An arginine projects from a helix at one edge of this site, a charged landmark beside a stretch of leucines, isoleucines and prolines. The site belongs to a nucleic acid-binding protein from Halobacteria, and the design set against it was a helical minibinder of 79 residues. Nothing was measured in a laboratory: the structures were predicted, and each effect was judged from the computed interface.

Target: MIVVDTSAFVSLAVGDVLDIVLEEYSVHTTQHVHDELAETATSDDGHGDAADAVLDSVAAITVHESPDPSIETSRIDAGEASCIELANNEEASFLITDDLRALPELQALTDAQVAISPIVLRALVTRDVLSAAVARDRLDQIAQSRDWLGAPIYRRAQELFE

Starting binder: MSKAFKKIEKKLNKLAKLLRKARRSGDKNYLKKFMKSIKKFKKEIFEVFKEIDDDDEIDEFFLKEQVIFSDFFDDLLKQ

In silico complex, binder last:
């Protein structure tokens, strides 16, 4: 199973790969992330549209009840903390997040592998459910929407499809 | 990137190469070797983090680590 936070859900929806990911993987998240998506969906922009797309697909997502998490830091918000607790309680293999600010801290708090959403795109190419050329196009859609152009996350993600 | 991160990166690339060879040769313990080795390297990485005051360099290194091991994603889901 993979645990997905708000930032990664938005990326997958913006990249128009959400439905494929939900078909290929057992996707789990928390009520805190669901509530964050509902709040994001009120925005009149591309991220709001992406959050709506995730919520429209919620029947294919396992949403766990999440009490207030015991983990709180200046670098980890309640949504991220709830995903760490879920990943630990369910012994998930992966936590998928695109929030780089907390990446080292997240990796210290869970035995799950912490990965950015382009790693999931790469796995879809390995499964032959997405061509490398299409995956590069979807990465570019994500990068443009998330303002990754010129950022290290985009540069490293491009290496996945070379 | 710092000399310490470059040294760790070289070790990670070598590890990935050895794990891919073990996978190709049918070694049923290659994922246990992966998890043990990555846990050791994460400790080494976190010690270097204590000395680095550049968040961009830390983020860059974590991203490189993910790229190096990207082809193990589905293998690790079988656990």
């Amino acid at each position: 199973m993979i645990v997905v936070d708000t930032s990664a859900f938005v990326s997958l929806a913006v990249g128009d790969v959400l439905d494929i990911v939900l078909e290929e993987y057992s996707v789990h998240t928390t009520q805190h992330v669901h509530d964050e998506l509902a709040e994001t969906a009120t925005s009149d922009d591309g991220h709001g549209d992406a959050a709506d797309a995730v919520l429209d697909s919620v029947a294919a997502i396992t949403v766990h009840e999440s009490p207030d998490p015991s983990i709180e830091t200046s670098r980890i918000d309640a949504g991220e903390a709830s995903c760490i607790e879920l990943a630990n309680n369910e012994e998930a293999s992966f936590l998928i997040t695109d929030d780089l600010r907390a990446l080292p801290e997240l990796q210290a708090l869970t035995d799950a592998q912490v990965a950015i959403s382009p790693i999931v795109l790469r796995a879809l190419v390995t499964r032959d459910v997405l061509s490398a050329a299409v995956a590069r196009d979807r990465l570019d859609q994500i990068a443009q929407s998330r303002d990754w152009l010129g950022a290290p996350i985009y540069r490293r993600a491009q290496e996945l499809f070379e | 990137m710092s000399k310490a991160f470059k040294k760790i990166e070289k070790k990670l690339n070598k590890l990935a190469k050895l794990l891919r060879k073990a996978r190709r040769s049918g070694d049923k313990n290659y994922l246990k070797k992966f998890m043990k080795s990555i846990k050791k390297f994460k400790k080494e990485i976190f010690e270097v983090f204590k000395e680095i005051d550049d968040d961009d360099e830390i983020d860059e290194f974590f991203l490189k680590e993910q790229v190096i091991f990207s082809d193990f994603f589905d293998d690790l889901l079988k656990q």

In the starting model, the binder's second helix lay against the target's Pro104, Gln107 and Ala108. Its third helix ran from that arginine, Arg156, across the target's Ile116 and Ile119 to Phe94 and Tyr25. Each variant was built on the reference, meaning the best design so far, and compared with it. All substitutions were in the binder.

Taken alone, glutamine in place of Lys42 was predicted to make the binder hold the target less tightly than the reference. Both side chains touched the target's Gln107, and the glutamine added a hydrogen bond to its Gln113. Farther away, binder Phe73 and Leu76 each lost a contact, but the local changes did not explain the decline.

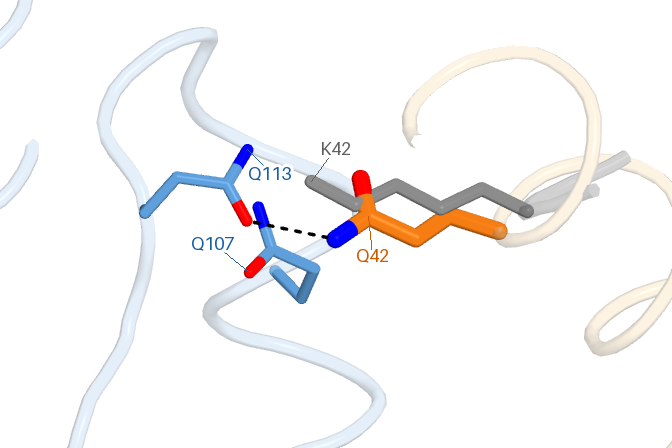
Glutamine in place of Lys42 near the target's Gln107 and Gln113, with the old side chain gray, the new one orange and target residues blue. Here and below, any dashes link polar atoms that lie close in one sampled model; the text goes by what most predictions agree on, which may be fewer bonds.

The variant with isoleucine in place of both Phe46 and Gln66, and tyrosine in place of Leu76, was predicted to show weaker binding. Ile46 kept the target's Ala108 but no longer reached Pro104 or Gln107, while Tyr76 added contact with the target's Gln113. Ile66 stayed against the target's Val114 and Ile116 but could not make glutamine's hydrogen bonds to their backbone. Either loss could have mattered.

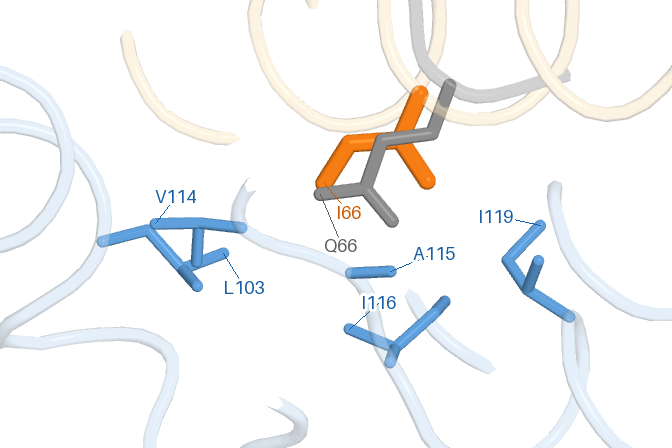
Isoleucine in place of Gln66, with the target's Val114, Ala115, Ile116 and Ile119.

In the modelled complex, the variant with arginine in place of Lys39 and aspartate in place of Glu60 bound about as favorably as the reference. Arg39 formed a salt bridge with the target's Asp111, where lysine had no steady partner. The shorter Asp60 kept the bridge to the target's Arg156 but lost the one to Arg155, so gain and loss may have cancelled.

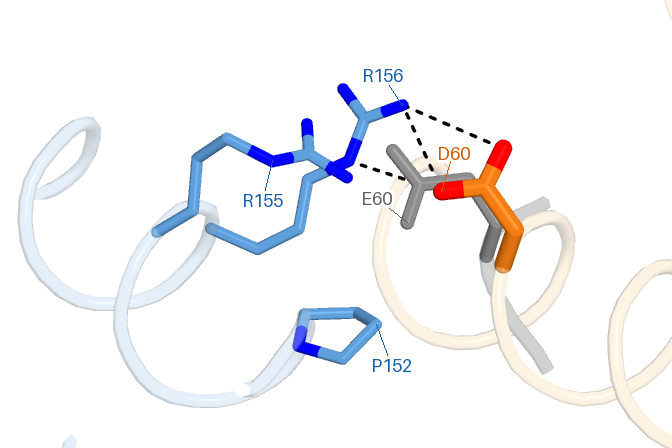
Aspartate in place of Glu60, with the target's Pro152, Arg155 and Arg156.

Leucine in place of Asp55, lysine in place of Asp74 and isoleucine in place of Leu77 were together predicted to be severely detrimental. The model could no longer place the binder reliably. Asp55 had made no steady contact, whereas Leu77 had rested on the target's Tyr25 and Phe94, and Asp74 had bonded to its Tyr25 and Arg127. Putting lysine near that arginine was a plausible cause, though not an isolated one.

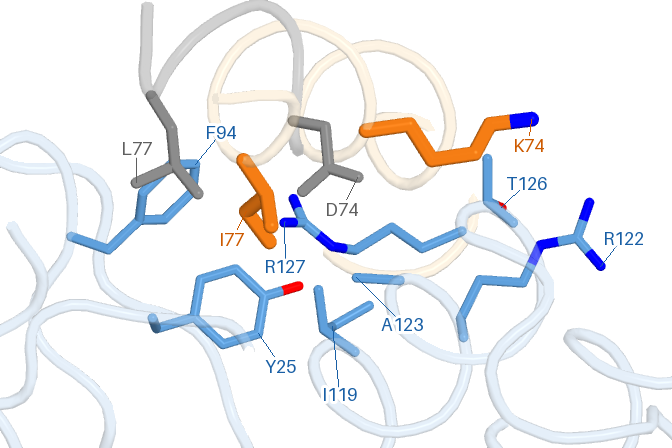
Isoleucine in place of Leu77 and lysine in place of Asp74, with the target's Tyr25, Phe94, Arg122 and Arg127.

By itself, lysine in place of Leu76 was expected to loosen binding. It still touched the target's Phe94 and also reached Gln113, but the backbone hydrogen bond to the target's Ser93 disappeared. A charged side chain may have covered the aromatic ring less well than leucine in this setting.

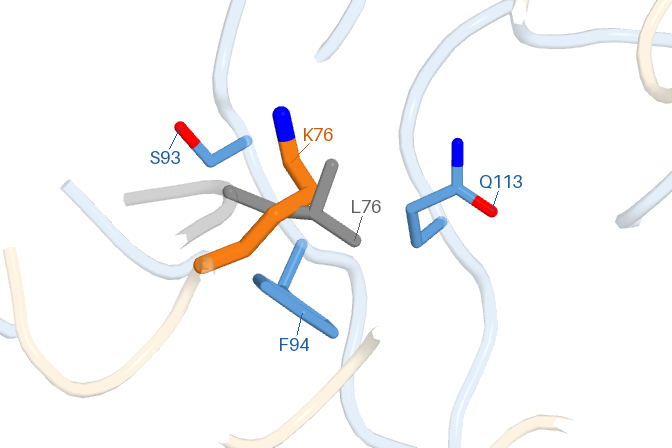
Lysine in place of Leu76, with the target's Ser93, Phe94 and Gln113.

Tyrosine in place of Phe73 gave predicted binding on par with the reference. The ring kept the target's Phe94 and Ile119, left Tyr25, Ile96, Val120 and Ala123, and met Gln113. That more polar neighbor may have suited the hydroxyl enough to offset the lost hydrophobic contact.

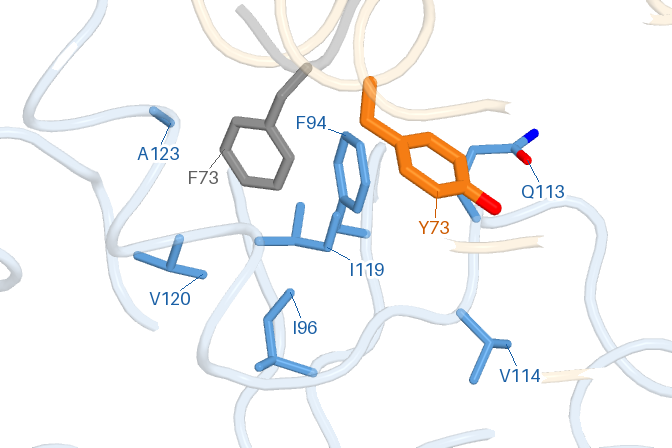
Tyrosine in place of Phe73, with the target's Phe94, Ile96, Gln113 and Ile119.

The modelled complex with glutamate in place of Lys42 and arginine in place of Glu60 was far less favorable. Glu42 still touched the target's Gln107, but Arg60 gave up the salt bridges to the target's Arg155 and Arg156 and brought a positive charge close to the latter. Binder Phe49, Phe62 and Leu63 also lost hydrophobic contacts. Repulsion was the likeliest explanation, although Glu42 may have contributed.

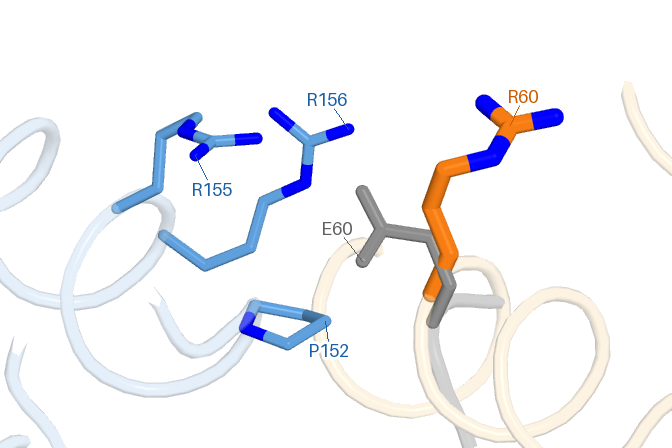
Arginine in place of Glu60, with the target's Pro152, Arg155 and Arg156.

For predicted binding, methionine in place of Phe73 was neutral. Of phenylalanine's partners on the target, it retained only Phe94 and Ile119. Tyrosine had kept these too, suggesting that covering them mattered more than having a ring.

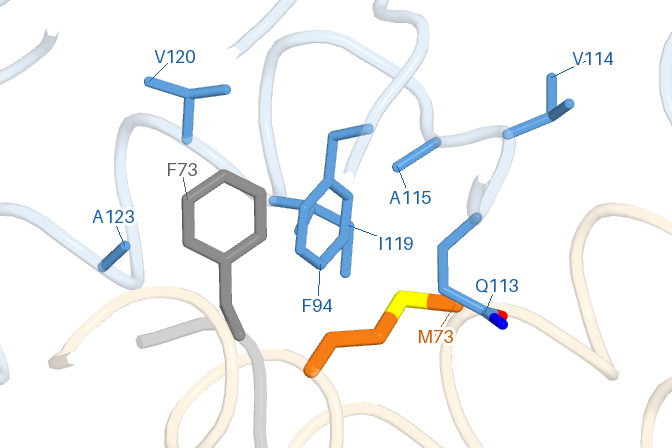
Methionine in place of Phe73, with the target's Phe94, Ile119, Val120 and Ala123.

A variant with tyrosine in place of Phe62 and valine in place of Leu77 was computed to bind about as tightly as the reference. Tyr62 traded the target's Leu103 for Pro104 while staying against Gln107. Val77 held the target's Tyr25 and Phe94 and added Ile2, so a smaller hydrophobic side chain appeared adequate there.

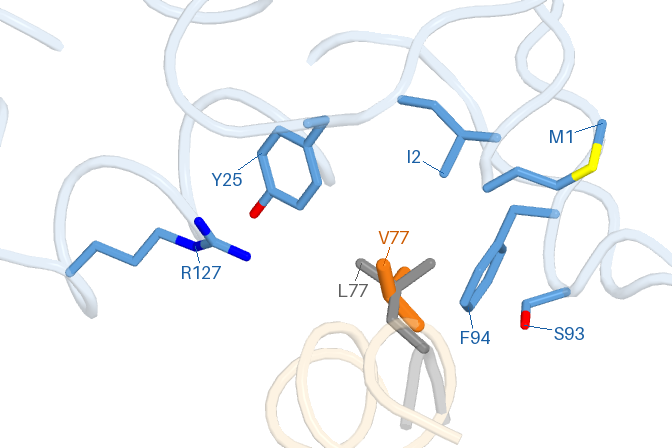
Valine in place of Leu77, with the target's Ile2, Tyr25 and Phe94.

Phenylalanine in place of Leu19 with arginine in place of Lys39 was predicted to give stronger binding, and this variant became the reference. Arg39 again bridged to the target's Asp111, and binder Glu65 gained a hydrogen bond to the target's Gln107. Position 19, in the first helix, had no steady target contact before or after, so any effect was probably indirect. Neither substitution was tested alone.

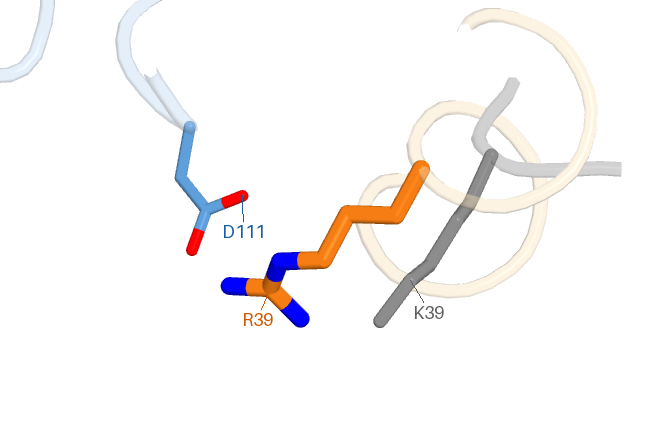
Arginine in place of Lys39, with the target's Asp111.

As modelled, the variant with glutamate in place of Val67, alanine in place of Ser70 and methionine in place of Phe73 bound far less favorably than the new reference. Ala70 still touched the target's Arg122, and Met73 kept its Phe94 and Ile119 while losing Gln113. Glu67 gained a salt bridge to the target's Arg156, but put a negative charge beside its Glu159 and against the hydrophobic Leu160, both previously neighbors of valine. With methionine tolerated earlier, Glu67 was the leading suspect.

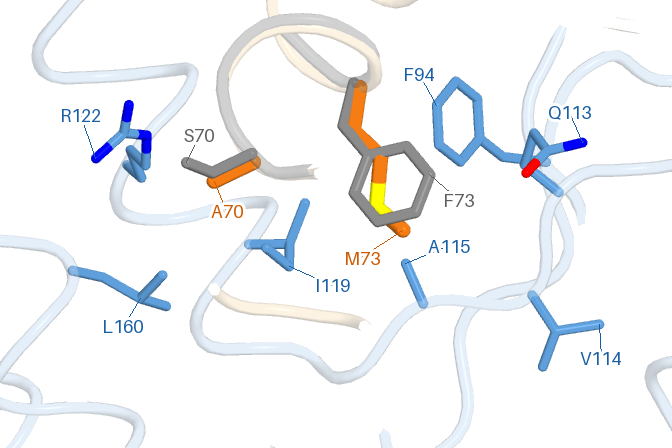
Methionine in place of Phe73 and alanine in place of Ser70, with the target's Phe94, Ile119 and Arg122.

Asparagine in place of Leu63 was computed to be strongly detrimental. Leucine had nestled among the target's Leu100, Ile116, Pro152, Ile153 and Arg156. Asparagine kept only the arginine and formed a hydrogen bond to the target's Glu159, apparently poor compensation for vacating a hydrophobic hollow.

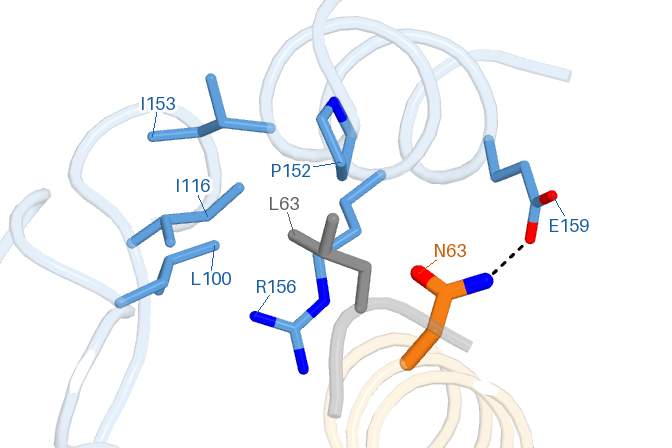
Asparagine in place of Leu63, with the target's Leu100, Ile116, Ile153, Arg156 and Glu159.

On its own, methionine in place of Phe62 was expected to tighten binding, and it was carried forward. It kept the target's Leu103 and Gln107, gained Pro104, and let go of Leu100, Val114 and Ile116. Elsewhere, binder Asp55 reached the target's Arg101, and binder Lys64 no longer held its charge close to the target's Arg156. The flexible side chain may have let the helix settle better despite covering less.

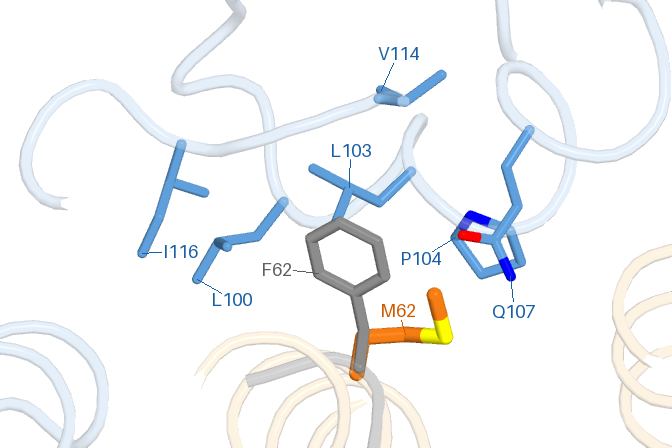
Methionine in place of Phe62, with the target's Leu100, Leu103, Pro104 and Gln107.

Serine in place of Lys64 with glycine in place of Leu77 was predicted to give much weaker binding. No dependable arrangement of the complex emerged. Lys64 had leaned on the target's Arg156, and Leu77 had covered its Tyr25, Phe94 and Ala123. Glycine offers no such cover and tends to destabilize helices, which made it the more likely cause, though the two were not separated.

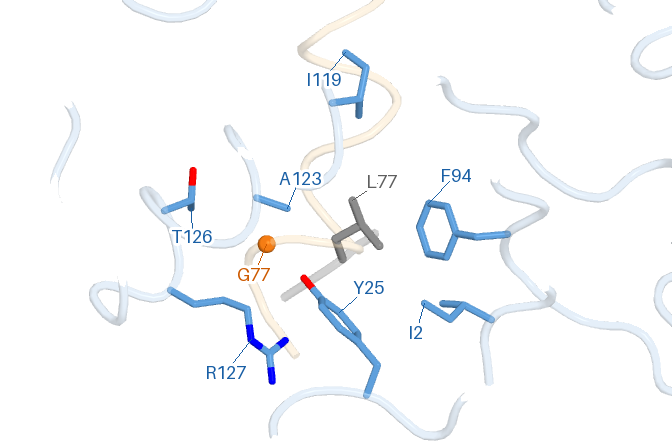
Glycine in place of Leu77, with the target's Tyr25, Phe94, Ala123 and Arg127.

When modelled together, glutamine in place of Lys42, tyrosine in place of Phe73 and asparagine in place of Asp74 made binding more favorable, and all were kept. Gln42 and Tyr73 had the same partners as their predecessors. Asp74 had by then been bonded to the target's Arg122 and Thr126; Asn74 instead hydrogen-bonded to Arg122 and the backbone of Ile119, and touched Ala123. Unlike aspartate, an amide can donate to a backbone carbonyl. Gln42 alone had been unfavorable and Tyr73 neutral, which pointed toward Asn74, but those results came from an earlier reference.

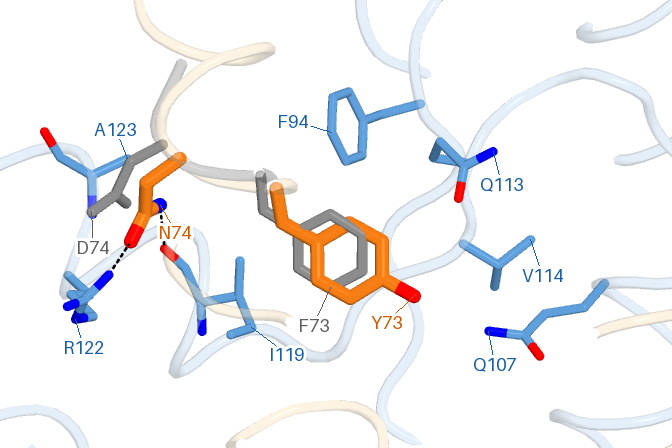
Tyrosine in place of Phe73 and asparagine in place of Asp74, with the target's Phe94, Gln113, Ile119 and Arg122.

Glycine in place of Ile52 was predicted to be neutral for binding. This loop position only grazed the target's Arg75 in either form, so there was little contact to lose.

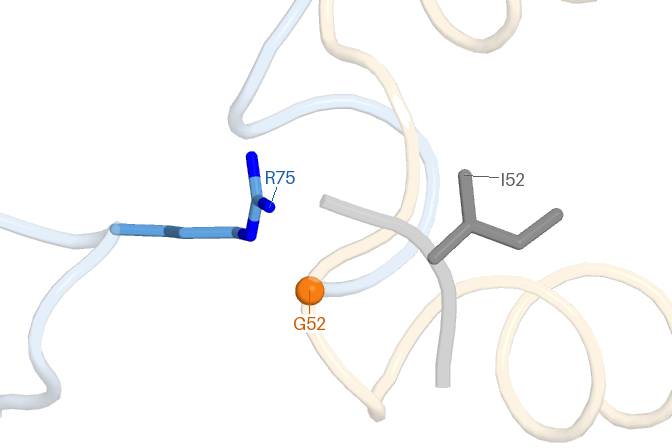
Glycine in place of Ile52, with the target's Arg75.

With glutamine in place of Asp55, lysine in place of Leu76 and asparagine in place of Lys78, the binder was expected to hold the target about as tightly as the reference. Gln55 lost a salt bridge to the target's Arg101, while Asn78 gained hydrogen bonds to its Tyr25 and Arg127. Lys76 again touched the target's Phe94 and Gln113. Its earlier cost was either offset or absent in this background.

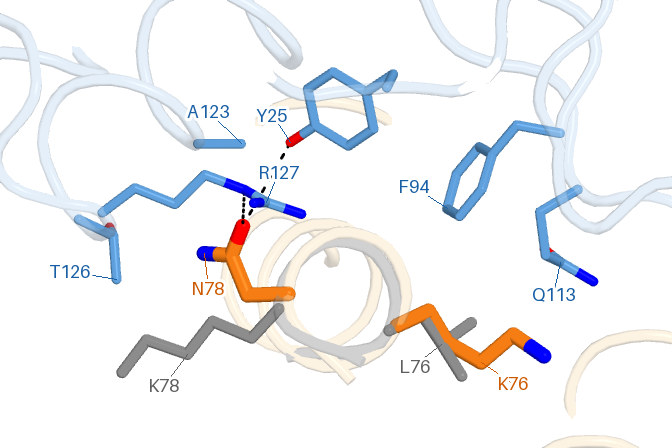
Asparagine in place of Lys78 and lysine in place of Leu76, with the target's Tyr25, Phe94, Gln113 and Arg127.

The best design therefore carried Phe19, Arg39, Gln42, Met62, Tyr73 and Asn74. Its interface was modelled with confidence, and its predicted binding was far better than that of the starting binder.

Best design: MSKAFKKIEKKLNKLAKLFRKARRSGDKNYLKKFMKSIRKFQKEIFEVFKEIDDDDEIDEFMLKEQVIFSDFYNDLLKQ

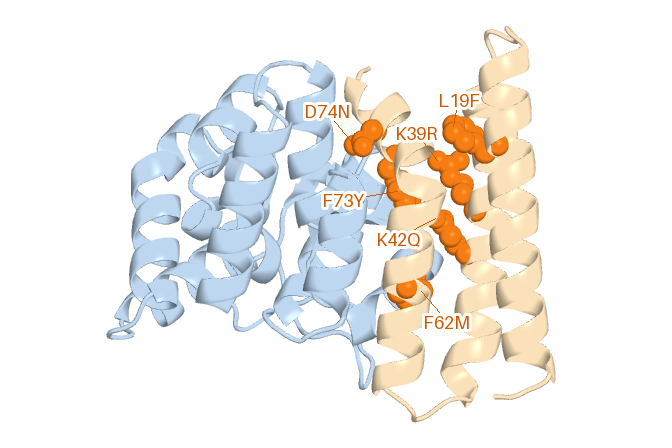
The whole complex, with the target pale blue, the binder pale orange and the side chains that differ from the start as orange spheres.

The predictions favored an interface carried by the binder's third helix. The clearest evidence was for leucine at 63, in the hollow by the target's Leu100 and Ile153, and for methionine over phenylalanine at 62. Binder position 73 accepted phenylalanine, tyrosine or methionine against the target's Phe94 and Ile119. Combined substitutions gave more tentative support for an acid at 60 facing the target's Arg156, glutamine at 66 and asparagine at 74 bonding to the target's backbone, and arginine at 39 by its Asp111. They likewise favored hydrophobic side chains at binder positions 46, 67 and 77. On this evidence, the binder should avoid a small polar residue at 63 and, less certainly, positive charge at 60 or 74, an acid at 67 and glycine at 77. A new hydrogen bond or salt bridge did not reliably improve predicted binding, especially when it came at the expense of hydrophobic contact.